# Side-chain substitutions in a minibinder against a heavy-metal-associated domain protein

A binder for this site had to meet several kinds of chemistry at once. The target, a heavy-metal-associated domain-containing protein from a Bacilli bacterium, presented strands and loops in which aromatic and sulfur-containing side chains lay among polar groups and exposed backbone, together with a helix bearing both hydrophobic and acidic residues. The problem was to cover the nonpolar surface without crowding it or leaving polar groups unpartnered.

Target sequence: MTKFQLFTMCAACNWKIQSYLKEKGISDFTIDHVNSILTFNKEVDPTIIVKLISNIGYHAELIPDEQELTDEELLMFEEELRRGY

Starting design, a helical minibinder of 91 residues: PSYIERVLADPNPTDDQLLRAFIDLRMMIRRDEHAPVSELHRVLRRYQRLMMMATRFEAKSKMQQRLKLLMGRHINRMMARLEQRIAEHSN

Computed backbone of the complex, before any changes:
Amino acid sequence: MTKFQLFTMCAACNWKIQSYLKEKGISDFTIDHVNSILTFNKEVDPTIIVKLISNIGYHAELIPDEQELTDEELLMFEEELRRGY
Amino acid sequence: PSYIERVLADPNPTDDQLLRAFIDLRMMIRRDEHAPVSELHRVLRRYQRLMMMATRFEAKSKMQQRLKLLMGRHINRMMARLEQRIAEHSN
Repeated sequence: MTKFQLFTMCAACNWKIQSYLKEKGISDFTIDHVNSILTFNKEVDPTIIVKLISNIGYHAELIPDEQELTDEELLMFEEELRRGY
Repeated sequence: PSYIERVLADPNPTDDQLLRAFIDLRMMIRRDEHAPVSELHRVLRRYQRLMMMATRFEAKSKMQQRLKLLMGRHINRMMARLEQRIAEHSN
């Protein structure tokens, strides 16, 4: 499973990306339109996907498999910053 | 410019500066969730500007890469909510 964060300027932009990938014969993906996350159900070459998305003027970045900062971790960091004030 | 904008424009911010900018973004989103209908277009344009700046930001550490991804996700989520609210009040 391979995930990308899309950096889009409007909600309709995610639909344009979806349509473009389908036009290029790419399937087996979903887009979370609320969070703008593109997910492939299997491993894909991230360089190819980023390049395809850049061809229509959008930016995407691979979300690494390693653990992201979770909402819980962010709450811990916020608490530490407040205590250091 | 806001602290968020200053940090995103800095070619070499510290990890702590970017973390603080992300926390400030979350606070701004909390306030803007209740923006009156008359302000929605102005507020949306502000998040669009922030997304442009986040897109251009060059992360130089693992922490900054994670924070950039989180900033992009939160800004996208907020823009989607704002656009939905604008559509609900347009005929």

All structures and binding effects described here were computed, and none was measured. In the starting model, binder helix 2 lay against the target's helix, helix 3 covered target F7 and M9, and helix 4 ran along the strands and neighboring loops. Each step made one substitution in the running best and was judged against it.

## Step 1: G72->L

Binder G72, in helix 4, only grazed target Q5 and F7. The predicted effect of G72->L on binding was strongly unfavorable. No reliable pose emerged, so no new contacts could be assigned. The helix probably passed too close to the target here to admit a leucine. The starting design remained the running best.

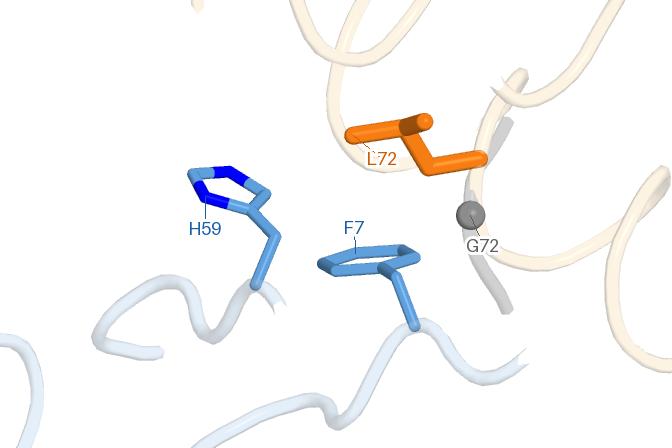
G72->L near target F7 and H59, with the old side chain in gray, the new one in orange and the target's residues in blue. These views use one predicted model apiece and draw its polar contacts as dashes; only those that persist from model to model count as bonds in the text.

## Step 2: R26->K

Binder R26, in helix 2, formed a salt bridge with target E78. The R26->K variant showed essentially unchanged predicted binding and was not kept. Lysine retained the positive charge but made only marginal contact with E78, which suggested that this salt bridge contributed little.

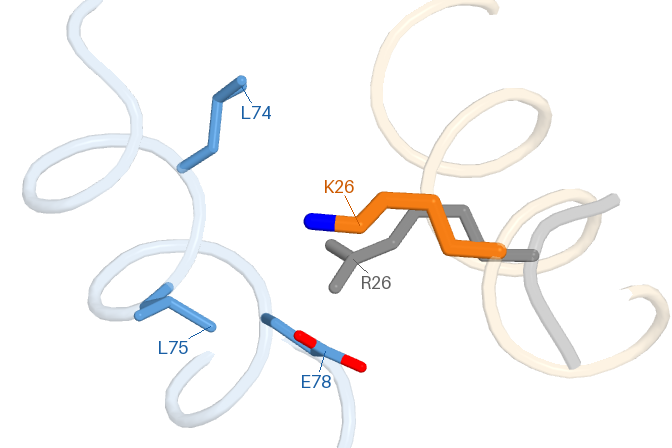
R26->K with target L74, L75 and E78.

## Step 3: V37->P

Binder V37, in helix 3, had no persistent contact with the target. With V37->P present, the binder's hold was predicted to stay about the same. Proline made no lasting contact either, although binder L19 gained packing against target L81. Proline often disrupts helices, but this position, near the beginning of one, apparently tolerated it. Valine was retained.

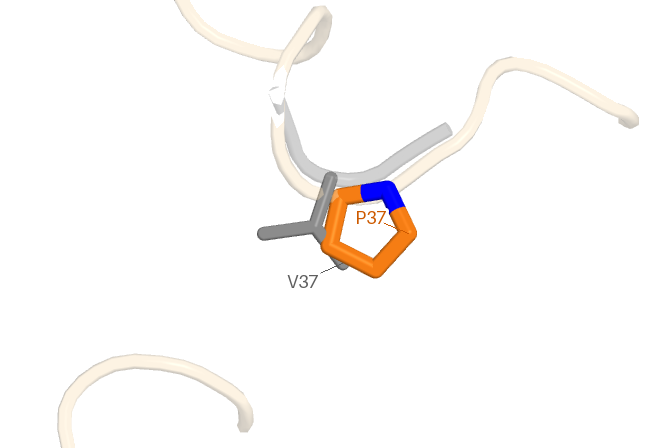
V37->P, with no target residue near enough to be drawn.

## Step 4: M79->F

Binder M79, in helix 4, rested against M9 in a target loop. The computed effect of M79->F on binding was favorable, and the variant became the running best. Phenylalanine packed against the same methionine, so the identity of the partner did not explain the gain. A less flexible hydrocarbon side chain may have offered M9 a better-defined surface.

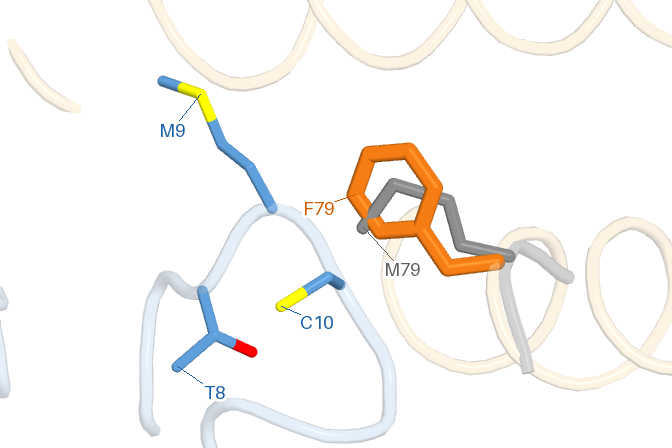
M79->F with target T8, M9 and C10.

## Step 5: R20->N

Binder R20, in helix 2, lay against target Y85. The R20->N variant showed about the same modelled binding and was set aside. The shorter asparagine scarcely reached Y85. Elsewhere, binder R73 gained a hydrogen bond to target Q5, while binder R77 and F79 gained packing against target N35 and C10, respectively. Either the tyrosine contact was dispensable or these changes offset its weakening.

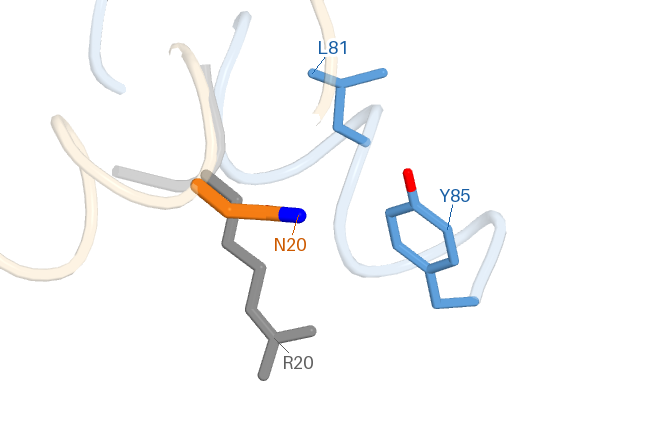
R20->N with target L81 and Y85.

## Step 6: E83->I

Binder E83, in helix 4, packed against target C10 and hydrogen-bonded to the backbone of target A11. With E83->I present, the binder's hold was predicted to loosen greatly, and the substitution was rejected. Isoleucine only brushed A11. A carboxylate can accept a hydrogen bond from an exposed backbone amide, whereas a hydrocarbon cannot, and losing that bond along with the C10 contact probably accounted for the decline.

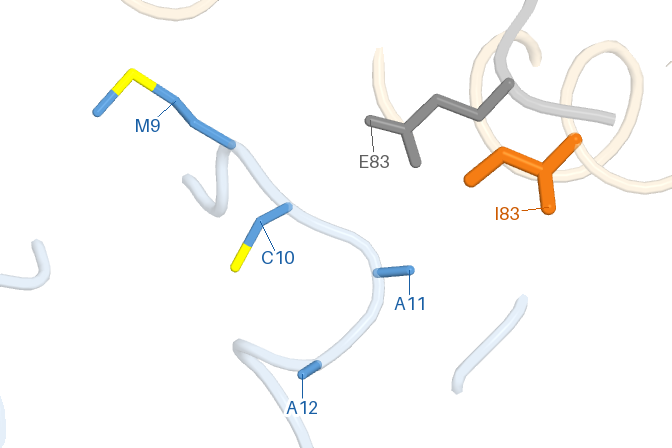
E83->I with target M9, C10, A11 and A12.

## Step 7: G72->A

Binder G72 still made only glancing contact with target Q5 and F7. The predicted effect of G72->A on binding was favorable, and this variant, which also carried F79, became the running best. Alanine packed against both target residues. Binder Q48 also gained contact with target M9, while binder N76 lost a hydrogen bond to target T8. A methyl group seemed to fill a space too small for leucine, and alanine's greater preference for helices may also have helped.

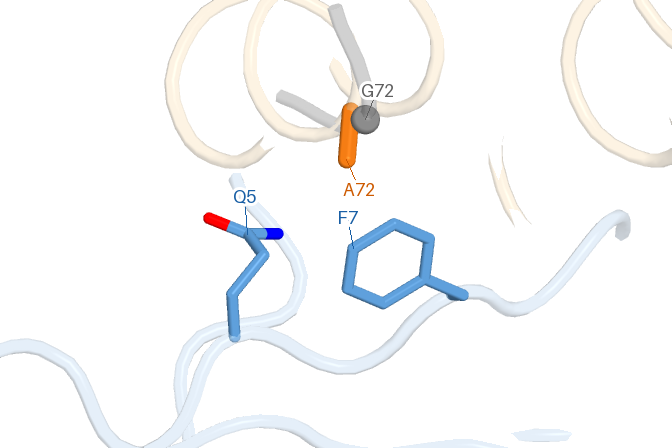
G72->A with target Q5 and F7.

## Step 8: R73->S

Binder R73, in helix 4, lay across target N35 and I37 and formed a salt bridge with target E68. The R73->S variant showed reduced predicted binding and was discarded. Serine barely reached target Q5 and N35, and binder R77 lost its backbone hydrogen bond with target V34. New packing of binder R20, R26 and R77 against target Y85, E78 and N35, respectively, did not compensate. Arginine probably served through both its length and its charge, which this substitution removed together.

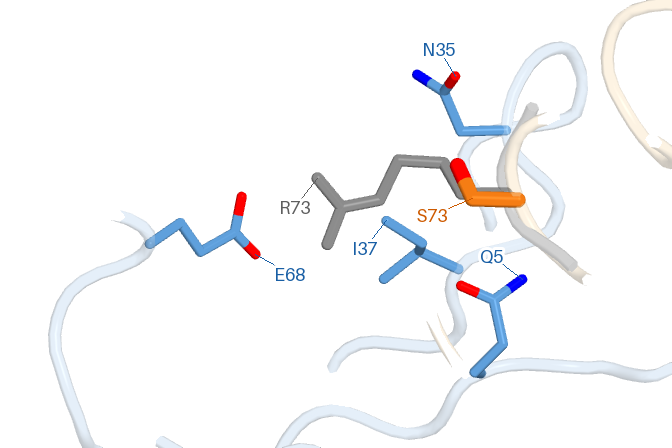
R73->S with target Q5, N35, I37 and E68.

## Step 9: M51->W

Binder M51, in helix 3, packed against target F7 and M9. With M51->W present, the binder's hold was expected to loosen sharply, and methionine was retained. The complex could not be modelled with confidence. The likeliest explanation was steric, since a rigid indole cannot follow the contours of a tight space as a methionine chain can.

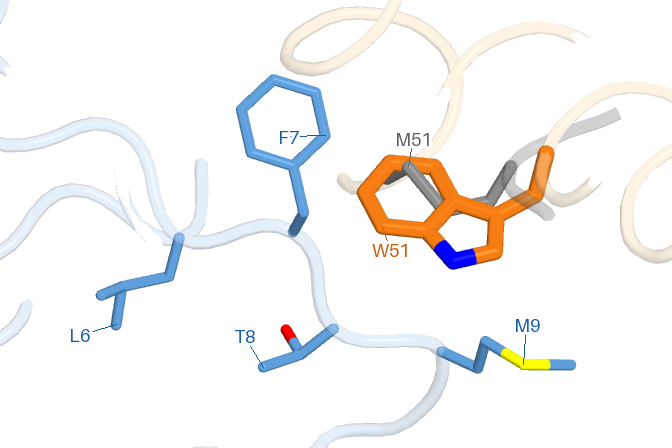
M51->W with target L6, F7, T8 and M9.

## Step 10: F79->I

Binder F79 sat against target M9. The computed effect of F79->I on binding was essentially null, so phenylalanine stayed. Isoleucine preserved the contact, and binder Q48 gained a hydrogen bond to the backbone of target M9. Aromaticity thus appeared unnecessary. Both residues are hydrocarbons less flexible than the original methionine, which may have been the relevant property.

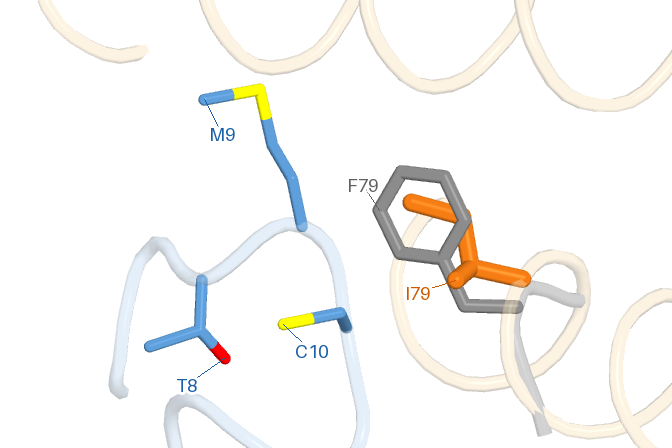
F79->I with target T8, M9 and C10.

## Step 11: D24->N

Binder D24, in helix 2, made no sustained contact with the target. The D24->N variant showed much the same predicted binding and was not carried forward. Asparagine came only into faint contact with target L81. Although the target's helix was acidic, this position was probably too peripheral for removal of a negative charge to matter.

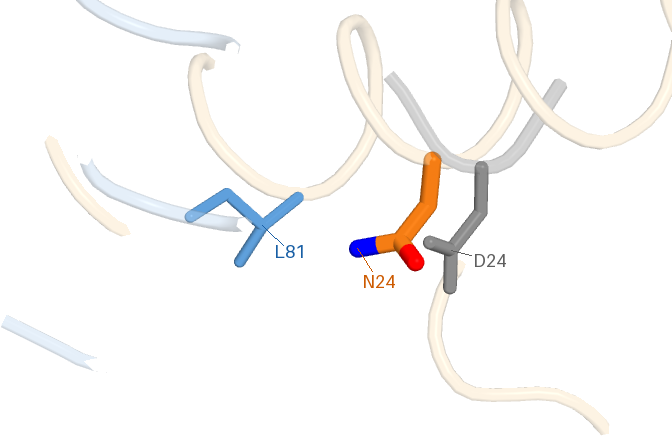
D24->N with target L81.

## Step 12: T55->M

In the running best, binder T55 of helix 3 packed against target H59. With T55->M present, the binder's hold was predicted to remain about as it was, and threonine was kept. Methionine reached target F7 as well as H59. The added contact brought no evident benefit, perhaps because binder M51, K68, L69 and A72 already covered that ring.

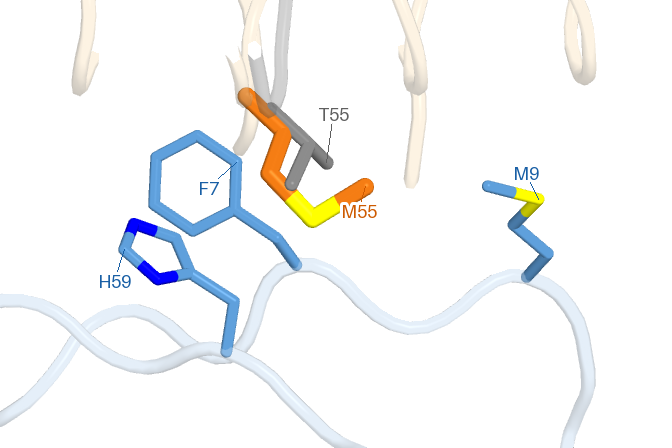
T55->M with target F7, M9 and H59.

## Step 13: A72->Y

Binder A72 fitted against target Q5 and F7. The predicted effect of A72->Y on binding was strongly unfavorable, and alanine remained. As with leucine, no dependable pose was obtained. The variants at this position together suggested a shallow space that glycine left unfilled, alanine occupied and bulky residues overfilled.

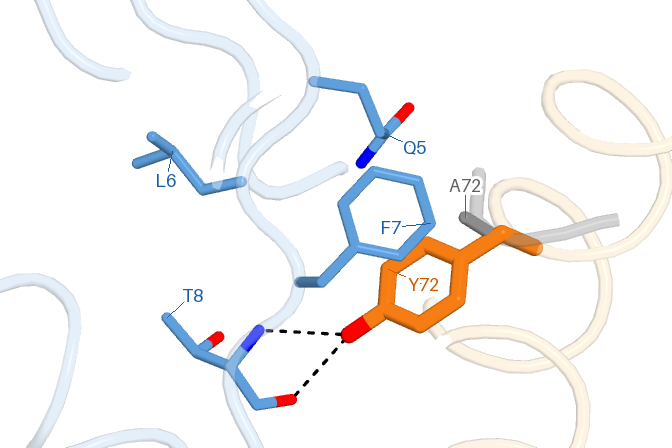
A72->Y with target Q5, L6, F7 and T8.

## Step 14: I23->L

Binder I23, in helix 2, packed against target E78. The I23->L variant showed virtually unchanged modelled binding and was not adopted. Leucine touched both E78 and target L81, and binder R20 also gained contact with L81. This part of the interface seemed to accept either branching pattern in a hydrophobic side chain of the same size.

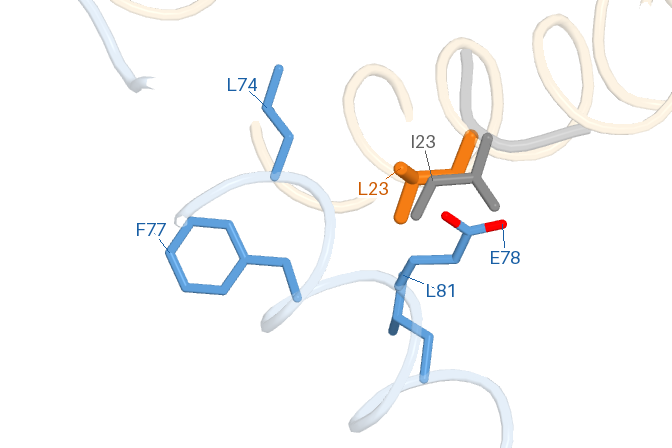
I23->L with target L74, F77, E78 and L81.

## Step 15: L69->G

Binder L69, in helix 4, packed against target Q5, F7 and I63. With L69->G present, the binder's hold was predicted to loosen greatly, and the substitution was rejected. Glycine kept only a trace of contact with Q5, and a new hydrogen bond from binder R73 to that residue did not make up the loss. Removing the side chain probably uncovered a hydrophobic patch and may also have destabilized the helix.

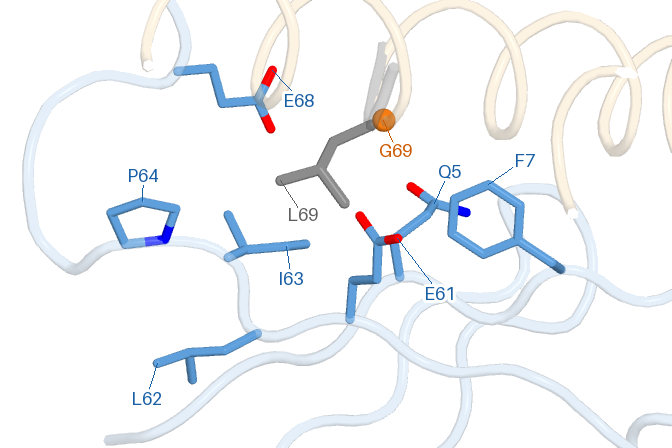
L69->G with target Q5, F7, E61, L62, I63, P64 and E68.

## Step 16: L69->Q

Binder L69 again began in contact with target Q5, F7 and I63. The computed effect of L69->Q on binding was unfavorable, though less so than that of glycine, and leucine was kept. Glutamine packed against Q5 and hydrogen-bonded to target E61 and the backbone of target L62, but no longer packed against F7 or I63. Binder R73 lost its salt bridge with target E68 and gained a hydrogen bond to Q5, binder Q48 lost contact with target M9, and binder F79 gained contact with target T8. The new polar bonds apparently could not replace nonpolar burial.

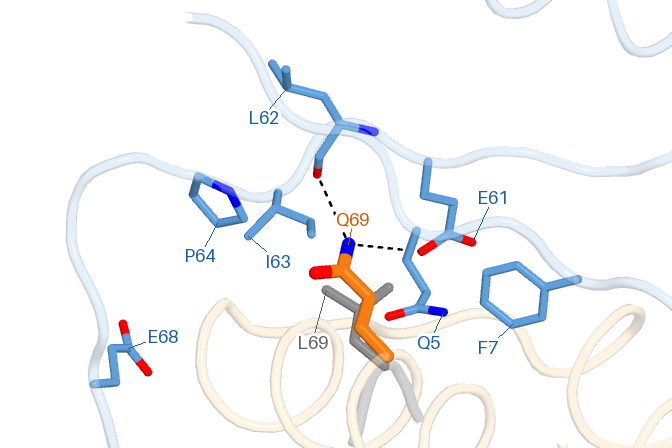
L69->Q with target Q5, F7, E61, L62, I63, P64 and E68.

## The design with M79->F and G72->A

The best design overall carried M79->F and G72->A, both in helix 4. It was predicted to bind far better than the starting design, and its interface was modelled with confidence.

Final sequence: PSYIERVLADPNPTDDQLLRAFIDLRMMIRRDEHAPVSELHRVLRRYQRLMMMATRFEAKSKMQQRLKLLMARHINRMFARLEQRIAEHSN

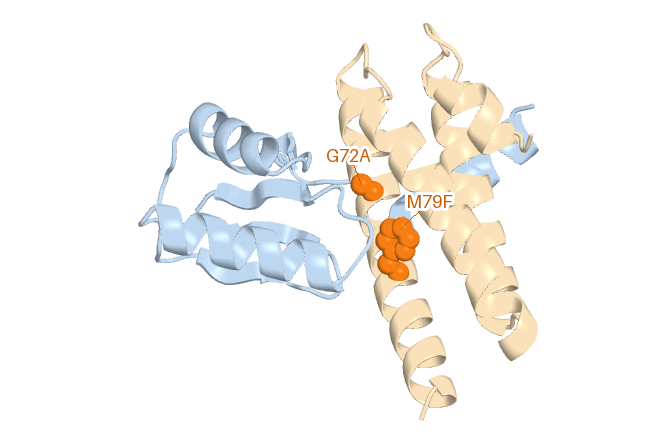
The whole final complex, with the target in pale blue, the binder in pale orange and the side chains that differ from the start as orange spheres.

## What the predictions favored at this site

The predictions favored close nonpolar packing on the target surface formed by Q5, F7, M9 and I63, chiefly from binder helix 4. Binder position 69 did best with hydrophobic leucine and position 72 with alanine. Position 79 suited phenylalanine or isoleucine, and position 51, in helix 3, preferred methionine to tryptophan. Polar residues were favored beside this surface, namely arginine at binder position 73, reaching target N35, I37 and E68, and glutamate at position 83, meeting the backbone of target A11. Binder K68, N76 and R77 also made polar contacts, but their importance was not tested.

The substitutions tried at binder positions 20, 23, 24, 26, 37 and 55 made little predicted difference, even when they added contacts. The changes to avoid, according to the models, were bulky side chains at position 72, tryptophan at 51, glycine or a polar replacement such as glutamine at 69, a short neutral residue at 73, and a hydrocarbon in place of the carboxylate at 83.